# Side Chains at a Minibinder Interface

The target is the HTH HARE-type domain of the probable DNA-directed RNA polymerase subunit delta from Limosilactobacillus reuteri.

Target sequence: LSMIEVAHAILAHHGKAMAFVDLTNEVQQYLGKSDEEIRERLAQFYTDLNVDGSFISLGDNTWGLRAW

Starting binder sequence: SNGEELVKAFKEAATVYFKILGRIFSNENLDDDQLEDIIELLKELHKKEKKFLKKIKEQLGDSDLGRRVERNLRSLVKDLEKLIEEEKKEVKAQ

Structure prediction before any mutation:
Amino acid sequence: LSMIEVAHAILAHHGKAMAFVDLTNEVQQYLGKSDEEIRERLAQFYTDLNVDGSFISLGDNTWGLRAW
Amino acid sequence: SNGEELVKAFKEAATVYFKILGRIFSNENLDDDQLEDIIELLKELHKKEKKFLKKIKEQLGDSDLGRRVERNLRSLVKDLEKLIEEEKKEVKAQ
Repeated sequence: LSMIEVAHAILAHHGKAMAFVDLTNEVQQYLGKSDEEIRERLAQFYTDLNVDGSFISLGDNTWGLRAW
Repeated sequence: SNGEELVKAFKEAATVYFKILGRIFSNENLDDDQLEDIIELLKELHKKEKKFLKKIKEQLGDSDLGRRVERNLRSLVKDLEKLIEEEKKEVKAQ
């Protein structure tokens, strides 16, 4: 599972927007990745959130699903 | 395609951003040399931001995607500038 796929599921389950830091922490916990592994992938993850049509930024680096 | 070049430029900026953030949060107390290195990386971030904004204008114009990603990146850079200013004050106070 990719970080972006896990993020989608986490937001869907959460039911409301999450700050990027909180979303990243939950993705990290689900995937069982170390802090170092997550840090190496943050740029790609953030990029994916921005370009994926399923996600929308609500300001202040807070993310939700466009379908809401 | 055009979308791939834009995404690459955006990712280049995001890469520098998270590198700076990691350096700030990997150290409990920054010294002058570490802060100087971070400031040089901020200059690189500004260069990547400008490159990205130029590509947005060339490839997407006033598209919804273009406006969204520009706003998000500008916000990240501005927040990081504020964080670095706070670190500068803490280094000076030490």

Every structure and binding outcome here is a computational prediction, not a laboratory measurement.

## The face of helix 1

The starting binder is our baseline. Its Phe10 rests against target Tyr46, Thr47 and Asn50, its Thr15 grazes Ala43, and its Phe18 meets Phe20, Leu42, Ala43 and Tyr46. Change phenylalanine 10 to arginine, threonine 15 to isoleucine and phenylalanine 18 to isoleucine. Is the predicted effect on affinity positive, negative or null?

Result: Strongly negative. The candidate cannot be placed reliably on the target. Losing both aromatic rings probably strips away hydrophobic packing, though no replacement is tested alone.

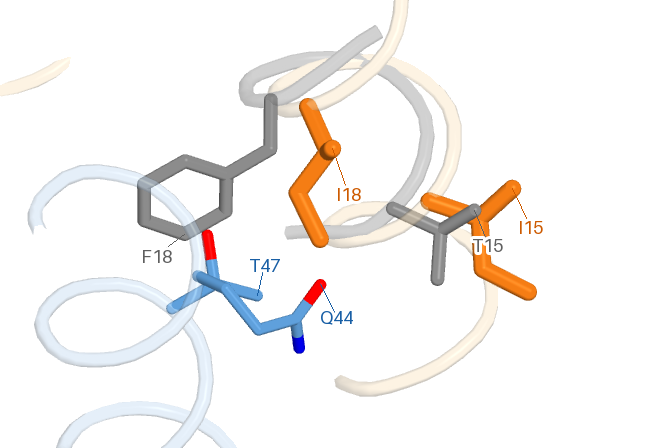
Phenylalanine 18 to isoleucine and threonine 15 to isoleucine, with the baseline overlaid on the candidate's pose: old side chains gray, new ones orange, target Gln44 and Thr47 blue. Dashes in these pictures mark polar contacts in a single prediction; a bond that most other predictions lack is treated as absent in the text.

Binder Lys11 hydrogen-bonds to target Gln44, and binder Asn72 to target Asn50 and Ser57. Imagine changing lysine 11 to aspartate, phenylalanine 18 to threonine and asparagine 72 to threonine. How would modelled affinity compare?

Result: Much lower, again without a dependable pose. The smaller side chains may fail to reach their partners or cover the hydrophobic patch.

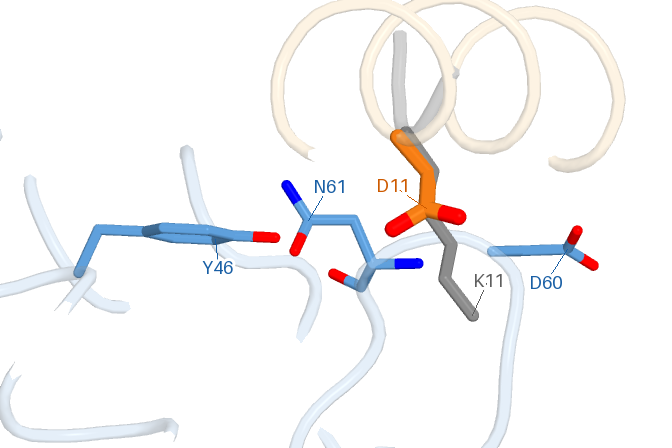
Lysine 11 to aspartate, baseline overlaid on the candidate's pose, with target Tyr46, Asp60 and Asn61.

Say we change lysine 11 to phenylalanine, phenylalanine 25 to glutamate and arginine 68 to asparagine. Binder Phe25 has no lasting target contact, while Arg68 hydrogen-bonds to the target's Asn50 backbone, near its Arg66. Gain, loss or no real change in predicted binding?

Result: A large loss. With the pose uncertain, contacts cannot explain it, although this candidate also gives up Lys11.

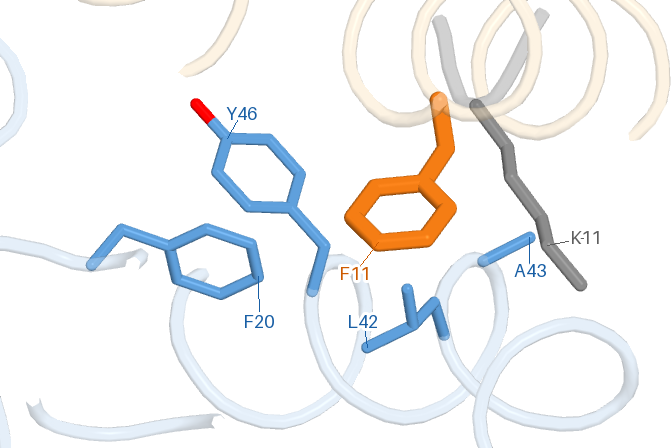
Lysine 11 to phenylalanine, baseline overlaid on the candidate's pose, with target Phe20, Leu42, Ala43 and Tyr46.

In the binder, Val7 brushes target Thr47 and Val51, Ala14 sits on target Ala43, and Gly61 lies in a loop off the interface. Does changing valine 7 to isoleucine, alanine 14 to leucine and glycine 61 to proline tighten computed binding?

Result: No, it weakens, so the starting baseline stands. Ile7 meets target Val51, Leu14 spans target Ala43, Tyr46 and Thr47, and binder Asn72 reaches Tyr46. However, binder Phe18 loses target Phe20 and Tyr46. Leucine may crowd that ring aside, or proline may strain the loop.

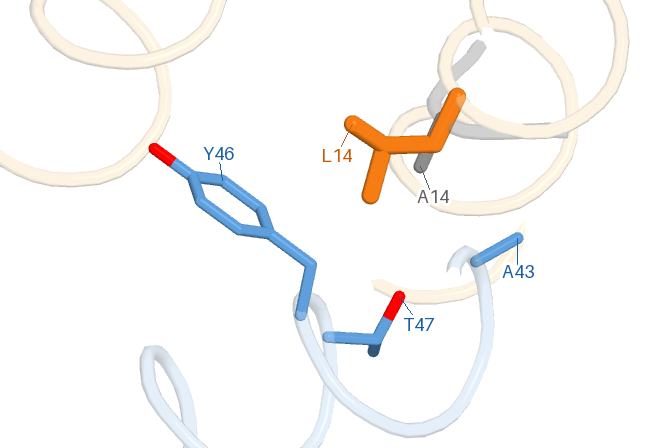
Alanine 14 to leucine, with target Ala43, Tyr46 and Thr47.

## Around the target's arginines

Now change serine 26 to aspartate and aspartate 64 to glutamate. Binder Ser26 has no regular target partner, and Asp64 only skims target Arg66. Is the expected effect on affinity positive, negative or null?

Result: Strongly positive, and this candidate becomes the baseline. Asp26 forms a salt bridge with target Arg39, while Glu64 holds no stable contact. The new pairing of opposite charges is the likelier cause.

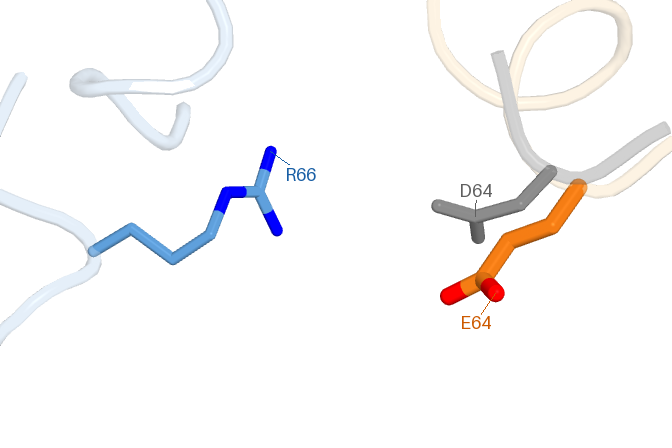
Aspartate 64 to glutamate, with target Arg66.

Picture changing aspartate 26 to tyrosine and arginine 68 to serine. The aspartate pairs with target Arg39, and the arginine sits near the like charge of target Arg66. How would predicted affinity compare?

Result: Far lower. Neither new residue engages the target, and binder Asn72 loses its bond to target Ser57. The missing salt bridge plausibly outweighs any relief from repulsion.

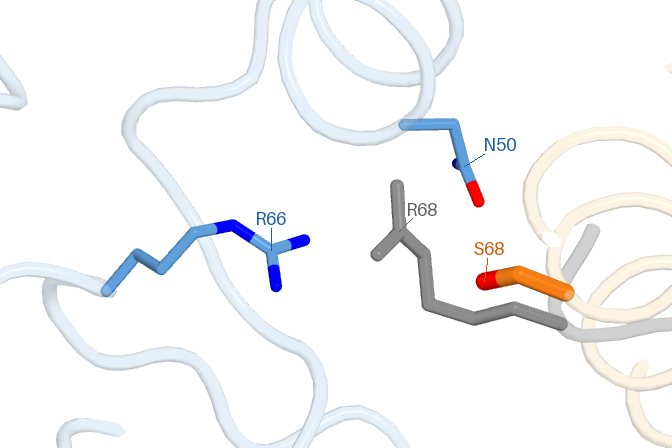
Arginine 68 to serine, with target Asn50 and Arg66.

## The early turns of helix 1

Suppose we change valine 7 to glutamine and lysine 11 to asparagine, where the binder grazes target Thr47 and Val51 and bonds to Gln44. Gain, loss or no real change in modelled binding?

Result: A large loss. Gln7 lies against target Val51, and Asn11 bonds to the target's Ala43 backbone instead of Gln44. The binder's links to target Arg39 and Ser57 also vanish, suggesting that it shifts as a whole.

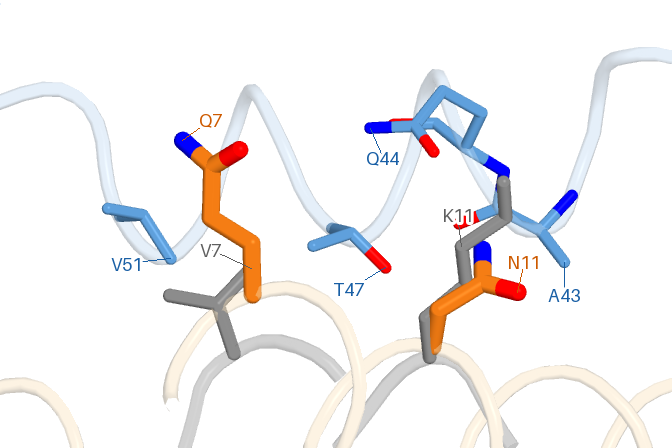
Lysine 11 to asparagine and valine 7 to glutamine, with target Ala43, Gln44, Thr47 and Val51.

Take valine 7 to lysine, alanine 14 to leucine and arginine 23 to isoleucine. Of these binder residues, only Ala14 has a firm contact, with target Ala43. Is this candidate predicted to bind more tightly?

Result: No, binding is essentially unchanged, and the baseline stays. Lys7 lies along target Thr47 and Val51, Leu14 covers target Ala43, Tyr46 and Thr47, and binder Leu76 reaches target Asn61. Leucine can apparently fit at position 14, but broader contact need not bring a benefit.

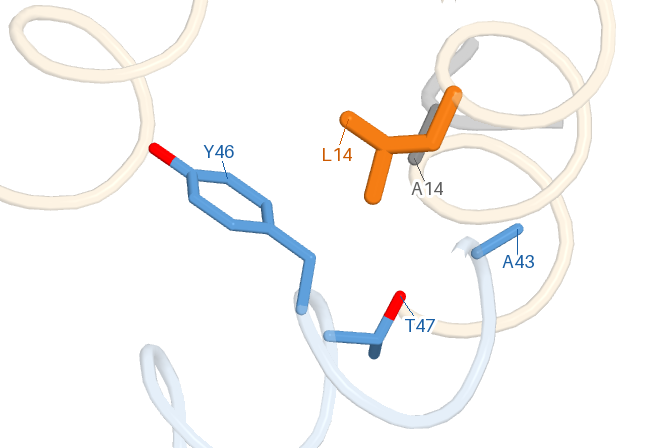
Alanine 14 to leucine, with target Ala43, Tyr46 and Thr47.

Combine valine 7 to lysine with phenylalanine 25 to glutamine and valine 69 to leucine. Binder Val7 touches the target lightly, Phe25 has no consistent contact, and Val69 leans on target Asn50. Is the computed effect on affinity positive, negative or null?

Result: Positive, and all three replacements enter the baseline. Lys7 contacts target Thr47 and Val51 and this time forms a salt bridge with Asp48. Gln25 brushes target Arg39 and Leu69 retains target Asn50, though binder Asn72 lets go of target Ser57. Lysine's hydrocarbon stem and charged tip seem suited here, but its previous appearance brought no gain, so its companions may matter.

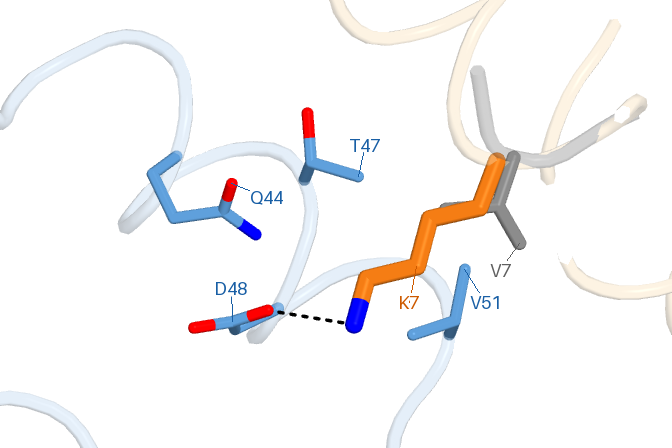
Valine 7 to lysine, with target Gln44, Thr47, Asp48 and Val51.

## The periphery and helix 3

Imagine changing isoleucine 20 to alanine and lysine 92 to alanine, both at binder positions outside the interface. How would expected affinity compare?

Result: Roughly equal, and neither is kept. The alanines stay clear of the target, which probably explains the tolerance. Elsewhere, packing grows at target Asn50 and Val51 and recedes at Thr47.

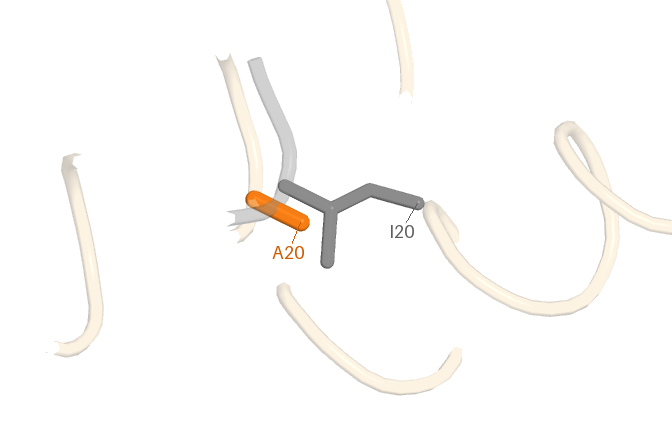
Isoleucine 20 to alanine, with no target residue near enough to draw.

Say we change glycine 22 to serine, glutamine 25 to leucine and glutamine 34 to glutamate. Among these, only binder Gln25 reaches the target, faintly, at Arg39. Gain, loss or no real change in predicted binding?

Result: No real change, so the baseline holds. Ser22 takes over the faint contact, while Leu25 and Glu34 find no partner. The binder regains its bond to target Ser57 and sheds some packing on Thr47, perhaps an even trade.

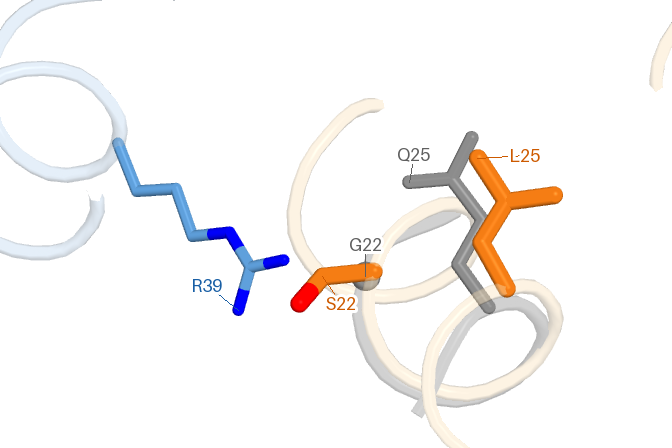
Glycine 22 to serine and glutamine 25 to leucine, with target Arg39.

Binder Arg68 now bonds to the target backbone at Asn50 and Phe55, whereas binder Asp31 and Asp32 lie off the interface. Does changing aspartate 31 to threonine, aspartate 32 to glutamate and arginine 68 to asparagine tighten modelled binding?

Result: No, it stays about the same, and the candidate is set aside. Only Asn68 touches the target, grazing Arg66. Relief from charge repulsion may offset the lost hydrogen bonds.

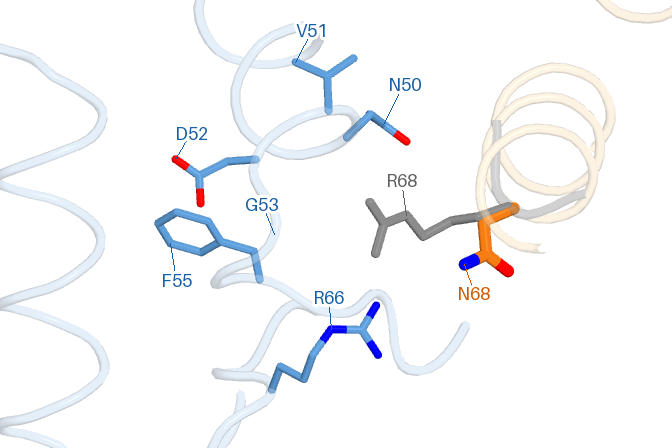
Arginine 68 to asparagine, with target Asn50, Val51, Asp52, Gly53, Phe55 and Arg66.

Consider leucine 6 to tyrosine, phenylalanine 52 to alanine and lysine 92 to alanine. None of these binder residues consistently meets the target. Is the predicted effect on affinity positive, negative or null?

Result: Positive, and this becomes the baseline. Tyr6 just reaches target Val51, the alanines make no lasting contact, and binder Lys7 slips off target Thr47. These contacts do not explain the gain.

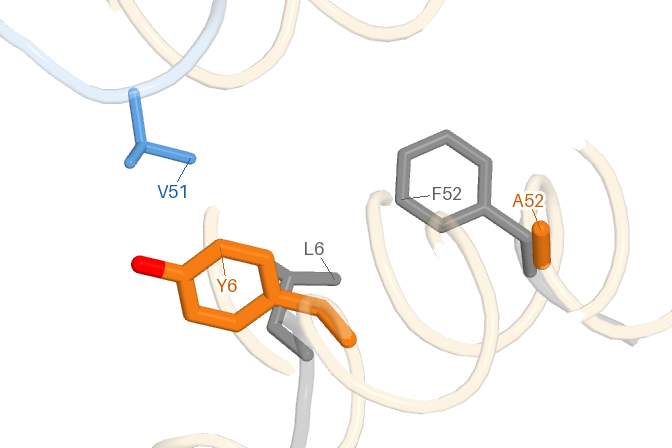
Leucine 6 to tyrosine and phenylalanine 52 to alanine, with target Val51.

In this baseline, binder Glu64 forms a salt bridge with target Arg66, and binder Arg68 bonds to the target backbone at Asn50, Asp52 and Phe55. Imagine changing glutamate 64 to valine and arginine 68 to asparagine. How would computed affinity compare?

Result: Comparable, and neither is kept. Val64 leaves the target and Asn68 merely skims its Asn50. An attraction and a repulsion involving target Arg66 disappear together, possibly cancelling.

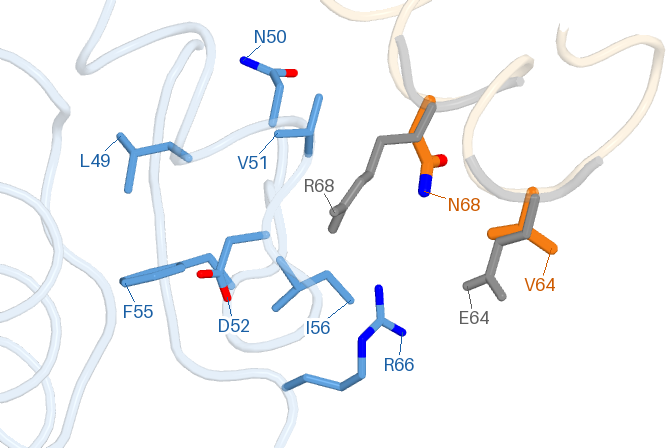
Arginine 68 to asparagine and glutamate 64 to valine, with target residues including Asn50, Asp52, Phe55 and Arg66.

## The whole interface

The best design carries Tyr6, Lys7, Gln25, Asp26, Ala52, Glu64, Leu69 and Ala92, and is predicted to bind far better than the start.

Its sequence: SNGEEYKKAFKEAATVYFKILGRIQDNENLDDDQLEDIIELLKELHKKEKKALKKIKEQLGDSELGRRLERNLRSLVKDLEKLIEEEKKEVAAQ

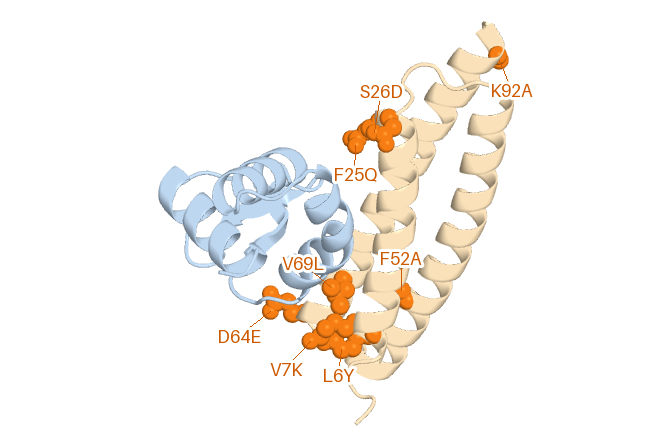
The final complex, with the target pale blue, the binder pale orange and side chains that differ from the start as orange spheres.

The predictions favor aromatic rings at binder positions 10 and 18, flanking target Tyr46, and a long hydrogen-bond donor, Lys11, facing target Gln44. They also favor an acidic side chain at binder position 26, opposite target Arg39. Replacing these four is best avoided: every candidate that does so fares far worse, although always with other replacements alongside.

Around that core, the binder's small Ala14 suffices against target Ala43, its Lys7 and Leu69 offer hydrocarbon to target Val51, its polar Asn72 bonds to target Asn50, and its Leu76 rests on target Tyr46. The polar contacts of binder positions 64 and 68 appear dispensable when removed together. Overall, the predictions favor a well-covered hydrophobic patch with complementary polar and charged partners at its edges.